# Editing a Minibinder Against a Winged Helix-Turn-Helix Protein

We begin with a 93-residue minibinder that lays its first and third helices against a winged helix-turn-helix domain-containing protein from Cyanophyceae. Every structure and outcome here comes from computation, with no measured affinity behind any verdict.

Here is the target: MTYLEFNILHLLANYPDRAWSRQQIIEKIWGWNCNNPGDEQIVSVHIAQIRKKLSQVDAAAAQLIKTVRNYGYRFDRPPICENTLNQNVS

And here is the starting design: SSPAEEAENAEVRAIVRELFDKMHDLMVAIDDGEPLKGIMRRLKKLLREVRRAMKRYRGNAIAQYPGANLELGVSALIDYVGILQKAEAAAAN

This is the structural model for those sequences.
Amino acid sequence: MTYLEFNILHLLANYPDRAWSRQQIIEKIWGWNCNNPGDEQIVSVHIAQIRKKLSQVDAAAAQLIKTVRNYGYRFDRPPICENTLNQNVS
Amino acid sequence: SSPAEEAENAEVRAIVRELFDKMHDLMVAIDDGEPLKGIMRRLKKLLREVRRAMKRYRGNAIAQYPGANLELGVSALIDYVGILQKAEAAAAN
């Protein structure tokens, strides 16, 4: 996974359930506003790469990255799978 | 640049935009839970469209960067959906 891809994943995963517009992702990761048509489109390619690479290790984790229609992306909080993750037993 | 170059550049920009829109729609379809077999068929069709466009505009300077990114992104989605399909098949058995 490239340094850029990791930074995008880290941004999304640090704020679970929060939707980030493609423009917001560009600003946070590249430090500037999108000035050209199509600059935001590169975010979708990076997300596709992140999903693929993450799914090679854990397909369930890759599905936590969600596309927000006409907006951008979010990372969903992992589902509770009986006595796993950060949750106590029942 | 010449009027012919400007016309071709406008065609390239429009086709690139259309192809990225189709890629995005497929990303939404995956998340909406549409059947993966149908999504895979649409992704493979889209990859052929991307490759056809890149071949048609091989000498056009503004096509190269977005064309390479489209191919990379659509190919990554094909691989991703393939992994999801294998996971579905394993769960069904």
């Amino acid at each position: 996974m490239t340094y850029l891809e990791f930074n995008i994943l880290h941004l999304l995963a640090n704020y679970p359930d929060r939707a980030w517009s493609r423009q917001q992702i560009i600003e946070k990761i590249w430090g500037w506003n999108c000035n050209n048509p199509g600059d935001e489109q590169i975010v979708s390619v990076h997300i596709a790469q992140i999903r693929k690479k993450l799914s090679q290790v854990d397909a369930a984790a890759a599905q936590l990255i969600k596309t927000v229609r006409n907006y951008g992306y979010r990372f969903d909080r992992p589902p509770i799978c009986e006595n796993t993750l950060n949750q106590n037993v029942s | 640049s010449s009027p012919a170059e400007e016309a071709e550049n406008a065609e390239v920009r429009a086709i690139v935009r259309e192809l990225f829109d189709k890629m995005h729609d497929l990303m939404v379809a995956i998340d909406d839970g549409e059947p993966l077999k149908g999504i895979m068929r649409r992704l493979k069709k889209l990859l052929r469209e991307v490759r056809r466009a890149m071949k048609r505009y091989r000498g056009n300077a503004i096509a190269q960067y977005p064309g390479a990114n489209l191919e990379l992104g659509v190919s990554a989605l094909i691989d991703y959906v393939g992994i999801l399909q294998k996971a579905e098949a394993a769960a069904a058995n």

Along binder helix 1, Phe20, Met23 and Met27 cover target Gln41, Ser44, Val45, Ile47 and Tyr73, while binder Asp31 and Asp32 form salt bridges with target Arg51 and Arg69. Binder helix 3 follows the target from Ile42 past Ala48 and Lys52 to Gln63. Each design modifies the working design, our best binder so far, which at first is this starting sequence.

## p.Leu72Phe and p.Asp79Leu

We start with p.Leu72Phe and p.Asp79Leu, which together are predicted to be severely damaging, so we keep neither. On helix 3, the phenylalanine retains the backbone hydrogen bond to target Gln49 and adds packing there. The new leucine still meets target Lys52 but cannot form aspartate's salt bridge. That loss may contribute, though we cannot separate the two edits.

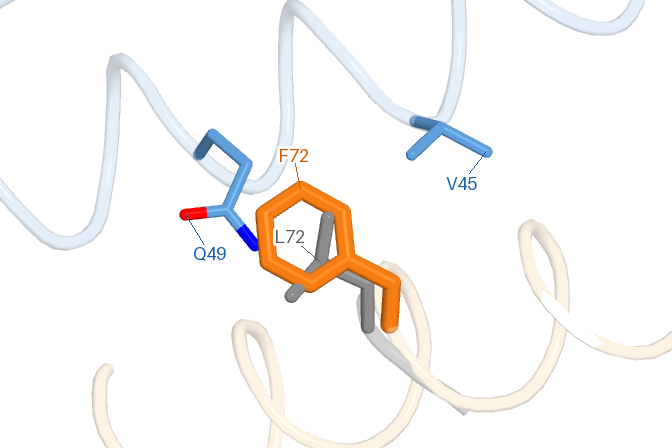
Here is p.Leu72Phe, with the old side chain in gray, the new one in orange, and target Val45 and Gln49 in blue. Only one of the repeated predictions is pictured each time, with dashes for its possible hydrogen bonds; the text follows the consensus of the predictions, so the two can differ.

## p.Leu77Ile

The edit p.Leu77Ile is predicted to be tolerated, with essentially no change. Either side chain reaches from helix 3 to target Ala48, which binder Met27 now touches too. This spot apparently accepts both shapes of a medium-sized hydrophobic residue. Leucine stays.

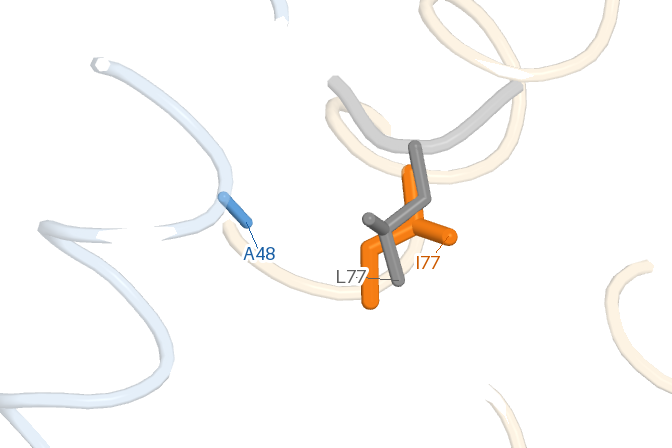
We see p.Leu77Ile beside target Ala48.

## p.Met23Trp and p.Ala76Leu

Combining p.Met23Trp with p.Ala76Leu is predicted to be highly damaging, and both are dropped. Tryptophan keeps methionine's partners, target Ser44 and Val45, while leucine keeps target Ala48 and Gln49 but loses Lys52. Other contacts shift: binder Met27 leaves target Ile47, binder Leu77 leaves target Ala48, and target Arg69 trades binder Asp32 for Asp25. The added bulk may change how both helices sit.

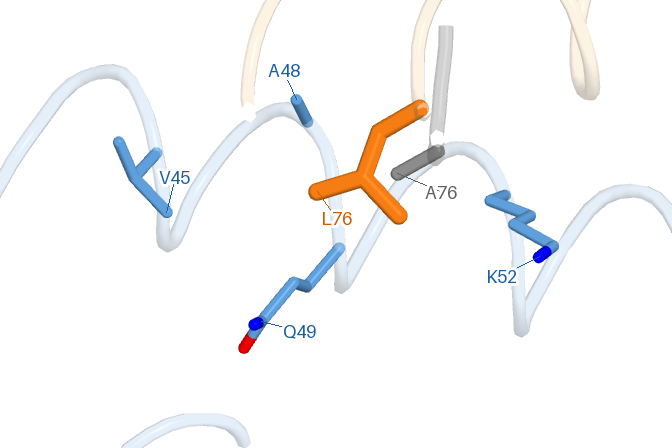
This view shows p.Ala76Leu among target Val45, Ala48, Gln49 and Lys52.

## p.Asp31Gln and p.Leu72Phe

Next come p.Asp31Gln and p.Leu72Phe, predicted to be strongly damaging. Glutamine keeps the hydrogen bond to the backbone of target Thr67, but loses the other bond to that residue and the salt bridge to target Arg51. Phenylalanine adds contact with target Val45 and Gln49. The missing charge is a plausible cause, although Phe72 is also a suspect. We retain neither.

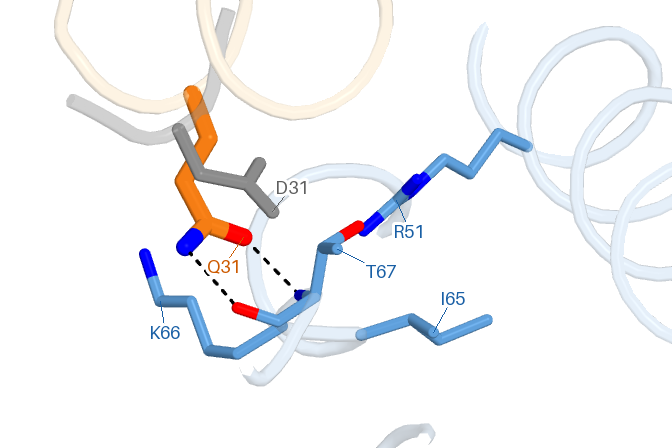
Target Arg51, Lys66 and Thr67 appear around p.Asp31Gln.

## p.Phe20Met and p.Met27Ser

The pair p.Phe20Met and p.Met27Ser is predicted to be damaging, so the working design stands. Position 20 still meets target Gln41. Binder Met27, however, rests against target Ser44, Ile47 and Tyr73, whereas serine only grazes target Arg51 and Thr67. A short polar side chain probably leaves that largely hydrophobic patch poorly covered.

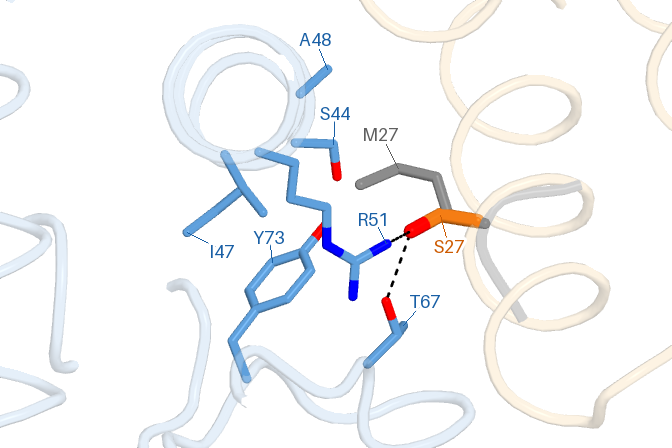
We look at p.Met27Ser with target Ser44, Ile47, Arg51, Thr67 and Tyr73.

## p.Leu77His and p.Tyr80Phe

Together, p.Leu77His and p.Tyr80Phe are predicted to be severely damaging and are set aside. Beforehand, binder Leu77 contacts target Ala48, and binder Tyr80 lies along target Arg51, Lys52 and Ser55. Afterward, the binder cannot be placed reliably. Polar histidine may suit alanine's methyl group poorly, but we have no new contacts to check.

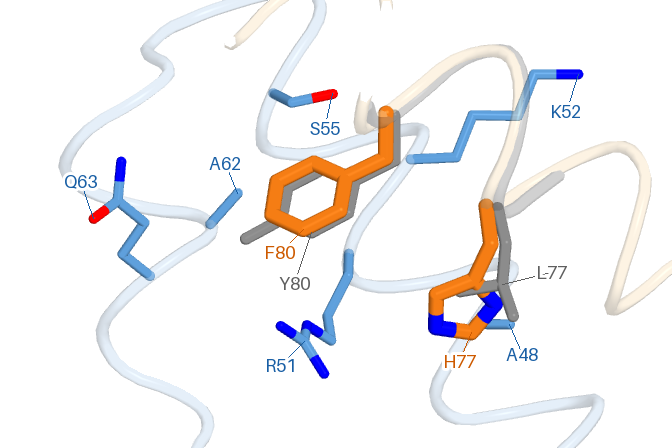
Both p.Leu77His and p.Tyr80Phe appear with target Ala48, Arg51, Lys52 and Ser55.

## p.Phe20Met and p.Val28His

With p.Phe20Met and p.Val28His, the effect is predicted to be highly damaging, and we keep neither. The original phenylalanine touches target Gln41, and the valine touches target Thr67 and Arg69. The new complex is too uncertain to interpret. Histidine might crowd valine's site, since the earlier design containing Met20 still docks.

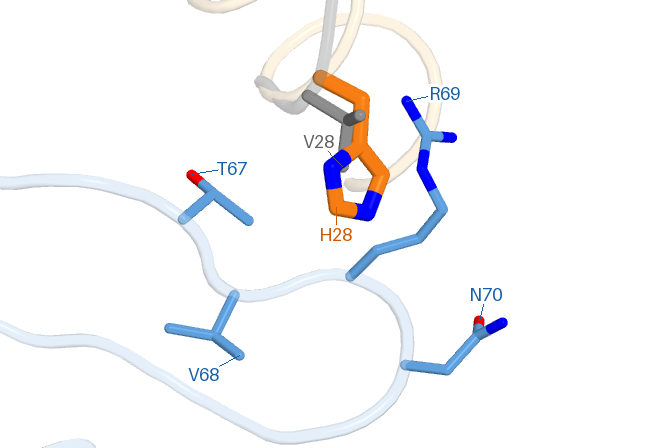
Here p.Val28His is drawn with target Thr67, Val68, Arg69 and Asn70.

## p.Leu77Phe and p.Tyr80Ala

Introducing p.Leu77Phe and p.Tyr80Ala is predicted to be strongly damaging. No dependable arrangement emerges, so we can only speculate: a ring may be too large against target Ala48, and alanine too short to reach target Arg51 and Lys52. The working design is unchanged.

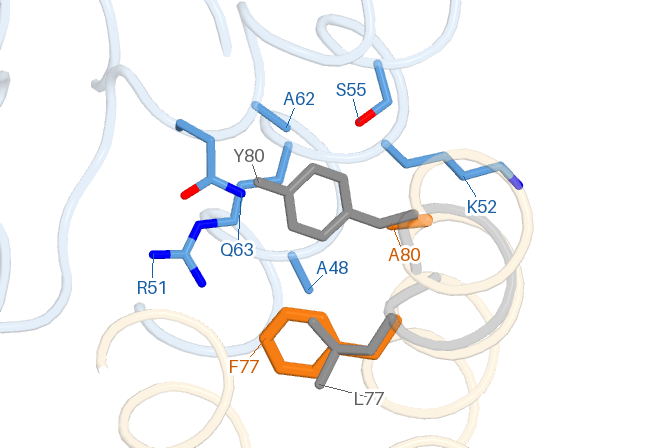
Target Ala48, Arg51, Lys52 and Ser55 accompany p.Leu77Phe and p.Tyr80Ala.

## p.Leu26Asn and p.Tyr80Leu

Now we take p.Leu26Asn and p.Tyr80Leu, which are predicted to be advantageous and enter the working design. Position 26, on helix 1, has no lasting target contact in either form. Leu80 stays against target Arg51 and Lys52 but gives up Ser55, and binder Leu84 slips from target Gln63. Leucine may fit the hydrocarbon stems of those basic residues better, although this pair alone cannot assign credit.

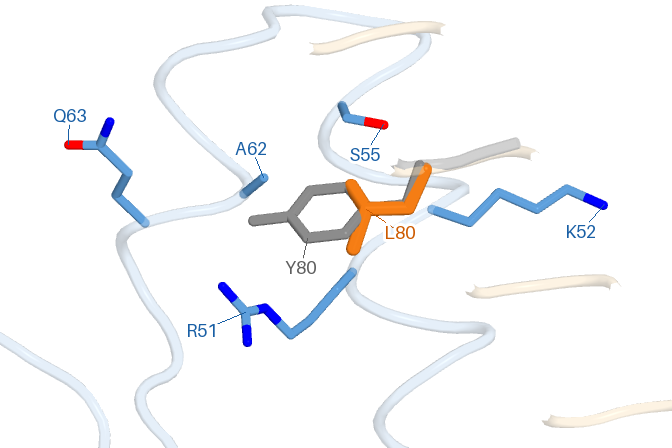
We see p.Tyr80Leu with target Arg51, Lys52, Ser55 and Gln63.

## p.Glu18Arg and p.Ile83Val

Adding p.Glu18Arg and p.Ile83Val is predicted to be advantageous, and both are carried forward. On helix 3, the smaller valine keeps target Ser55 and exchanges Gln56 for Ala59. The backbone hydrogen bond from binder Leu72 to target Gln49 also reappears. Helix 3 may settle more comfortably, but the charge reversal on helix 1 could matter too, even though position 18 has no consistent target partner.

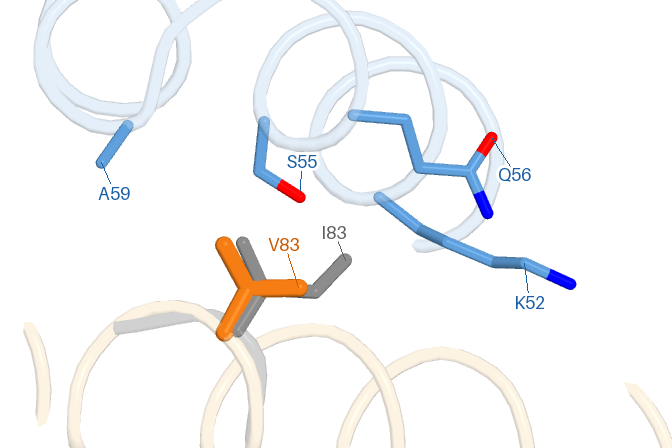
This close-up shows p.Ile83Val with target Ser55, Gln56 and Ala59.

## p.Met23His and p.Asp31Arg

The combination of p.Met23His and p.Asp31Arg is predicted to be severely damaging, and we discard it. It yields no trustworthy binding geometry. Arginine would likely repel target Arg51, the aspartate's salt-bridge partner, while histidine would bring polarity to methionine's place against target Ser44 and Val45.

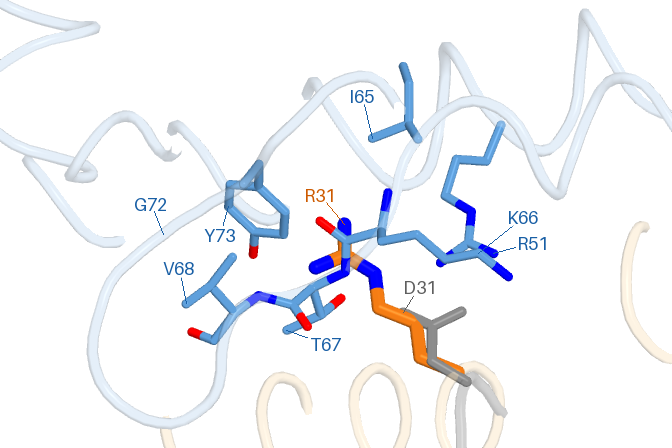
Laid onto the earlier design's pose, p.Asp31Arg appears with target Arg51, Lys66, Thr67 and Tyr73.

## p.Leu80Tyr

Restoring tyrosine through p.Leu80Tyr is predicted to be damaging, so leucine remains. In the working design, Leu80 contacts only target Arg51. Tyrosine adds target Lys52 and Ser55, and binder Leu84 regains target Gln63, but binder Met27 loses target Ala48. This isolates a preference for leucine, perhaps because the ring disturbs neighboring packing. Touching more of the target need not help.

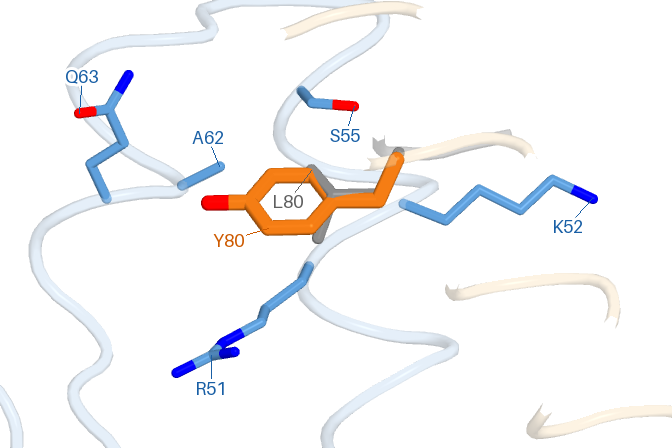
Target Arg51, Lys52, Ser55 and Gln63 frame p.Leu80Tyr.

## p.Leu84Arg

On its own, p.Leu84Arg is predicted to be highly damaging and is not kept. Near the end of helix 3, leucine just brushes target Ala59, and arginine just brushes target Gln63. Such faint contacts do not explain so large an effect.

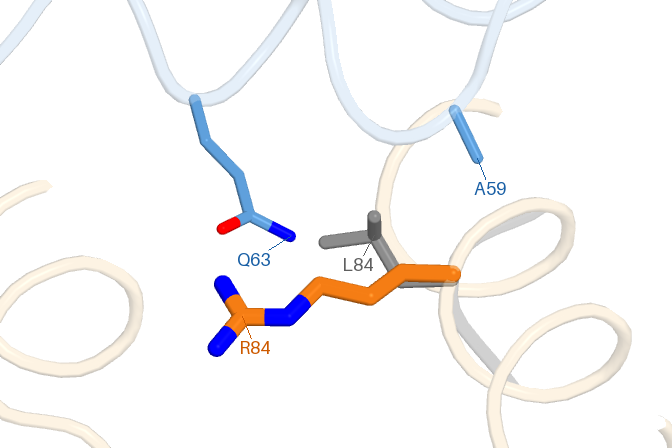
Here is p.Leu84Arg with target Ala59 and Gln63.

## p.Asp31Asn and p.Asp79Tyr

Making p.Asp31Asn alongside p.Asp79Tyr is predicted to be strongly damaging, and both aspartates stay. The binder's placement becomes uncertain. Asparagine resembles aspartate in shape but lacks the charge to pair with target Arg51. Binder Asp79 by now touches target Lys52 without a salt bridge, and tyrosine might crowd that spot. Either edit could be responsible.

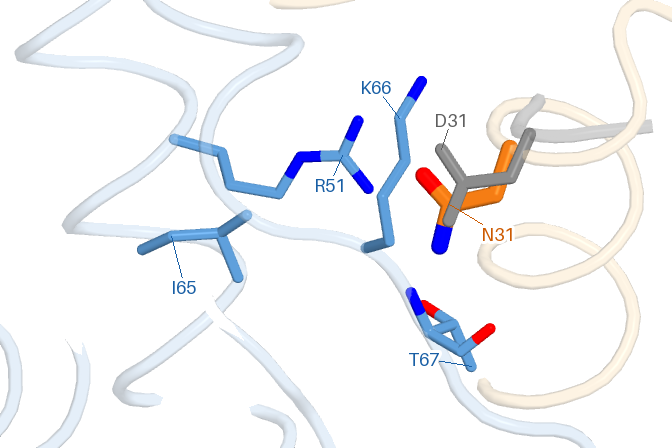
We see p.Asp31Asn superimposed on the earlier design's pose, with target Arg51, Lys66 and Thr67.

## p.Asp21Tyr

The single edit p.Asp21Tyr is predicted to be severely damaging, so we leave it behind. Neither residue at this helix 1 position holds a regular target contact. Elsewhere, binder Met27 loses target Ser44, and binder Leu72 loses its hydrogen bond to target Gln49. The effect may be indirect, and the contacts leave its cause unclear.

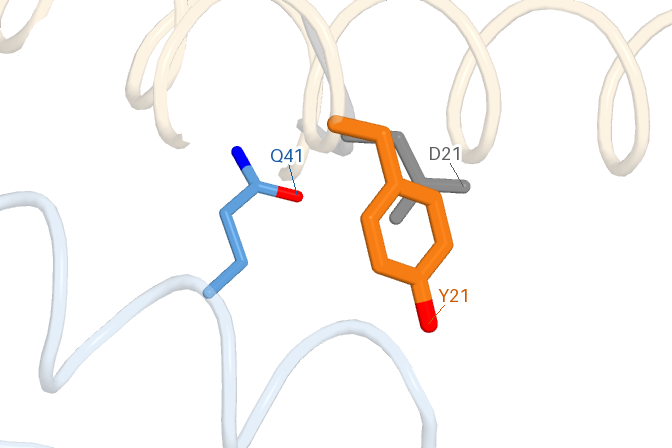
This view places p.Asp21Tyr alongside target Gln41.

## p.His24Gly

For p.His24Gly, the prediction is neutral: the edit is tolerated, though histidine stays in the working design. Glycine removes a hydrogen bond from helix 1 to target Arg22, suggesting that bond is dispensable. The same Ser44 and Gln49 contacts on the target disappear as with p.Asp21Tyr, so those losses alone are unlikely to explain that design's outcome.

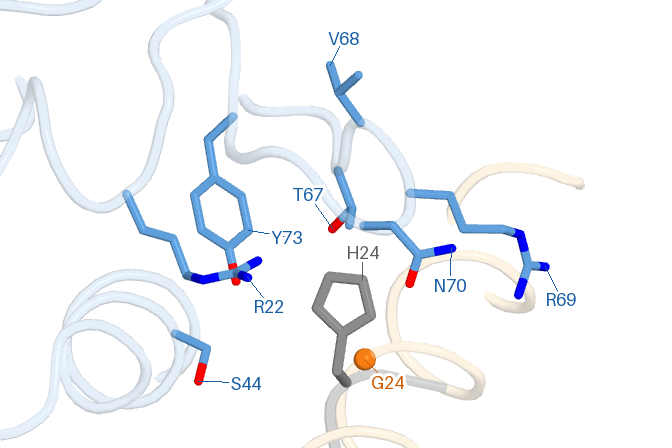
Target Arg22, Ser44, Thr67 and Asn70 are drawn around p.His24Gly.

## p.Pro66His

The edit p.Pro66His is predicted to be advantageous and joins the working design. Early in helix 3, proline makes no sustained target contact, whereas histidine reaches target Asp39, in a loop, and Ile42. Its polar ring plausibly suits a site with both an acid and a hydrophobic side chain. The gain comes even though binder Met27 loses target Ser44.

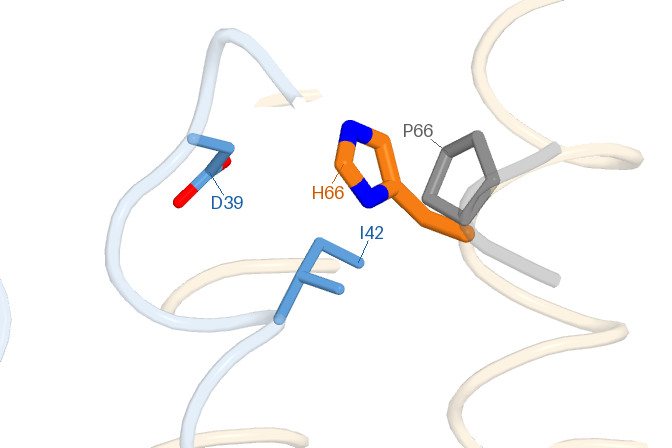
We look at p.Pro66His with target Asp39 and Ile42.

## p.Asp79Glu

Lengthening an acid with p.Asp79Glu is predicted to be tolerated, making little difference. Both side chains lie against target Lys52 with the same charge, so the extra methylene seems to offer nothing. We keep aspartate.

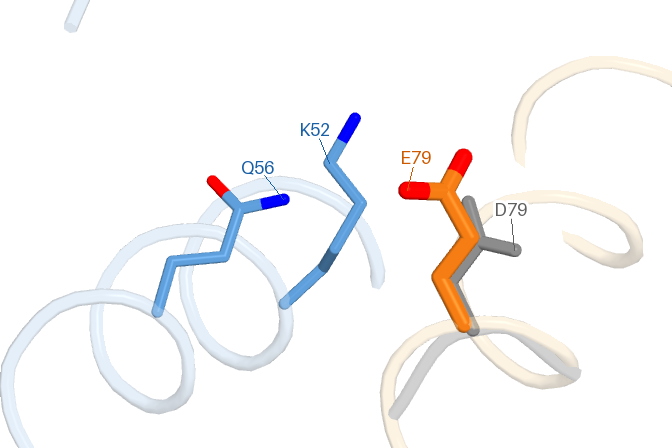
Here p.Asp79Glu appears with target Lys52 and Gln56.

## p.Met23Leu and p.Asn69Met

Pairing p.Met23Leu with p.Asn69Met is predicted to be highly damaging, and neither is adopted. Leucine keeps target Ser44 but loses Val45, while binder position 69, on helix 3, moves from target Ile42 to Val45. Binder Met27 exchanges target Ile47 and Ala48 for Ser44, and binder His66 loses target Asp39. The pair seems to unsettle packing across both helices.

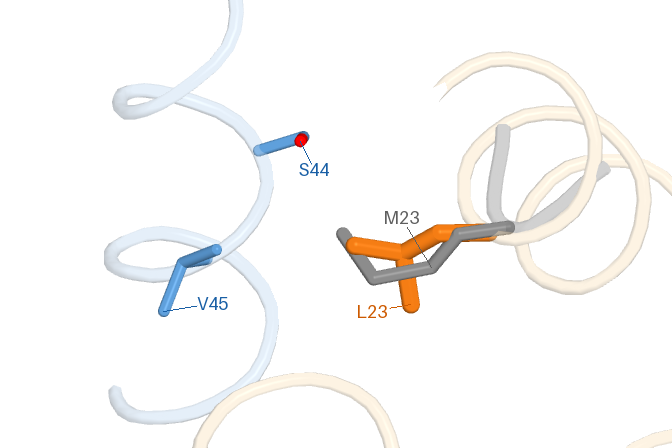
This close-up shows p.Met23Leu beside target Ser44 and Val45.

## The resulting design

Our best design overall carries p.Glu18Arg, p.Leu26Asn, p.Pro66His, p.Tyr80Leu and p.Ile83Val. Together they are predicted to be strongly advantageous over the start, and the interface is modelled with confidence.

Its sequence is: SSPAEEAENAEVRAIVRRLFDKMHDNMVAIDDGEPLKGIMRRLKKLLREVRRAMKRYRGNAIAQYHGANLELGVSALIDLVGVLQKAEAAAAN

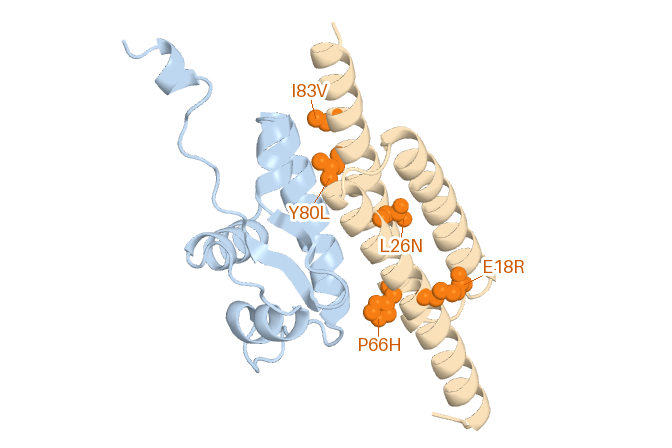
The whole final complex shows the target in pale blue and the binder in pale orange, with side chains that differ from the start as orange spheres.

## What this target wants from a binder

On binder helix 1, the predictions favor a hydrophobic strip followed by acids. Phe20 and Met23 cover the target around Val45, Met27 reaches target Ile47, Ala48, Thr67 and Tyr73, and Val28 meets target Thr67 and Arg69. Binder Asp31 and Asp32 pair with target Arg51 and Arg69. Every design replacing binder Met23 or Asp31 fares much worse, though always with a second edit present.

On helix 3, they favor histidine at 66 against target Asp39 and Ile42, with binder Asn69 nearby and Leu72 making a backbone hydrogen bond to target Gln49. Modest aliphatic side chains follow: alanine at 76, leucine or isoleucine at 77, leucine at 80 and, less certainly, valine at 83. Either acid serves at 79, facing target Lys52.

The predictions argue against tyrosine at binder positions 21 and 80 and arginine at 84, each tested alone. Paired edits also caution against shrinking Met27, removing the charge of Asp31, or adding bulk at 72, 76 and 77. Overall, this target appears to prefer close-fitting hydrophobic side chains, bordered by acids that meet its arginines.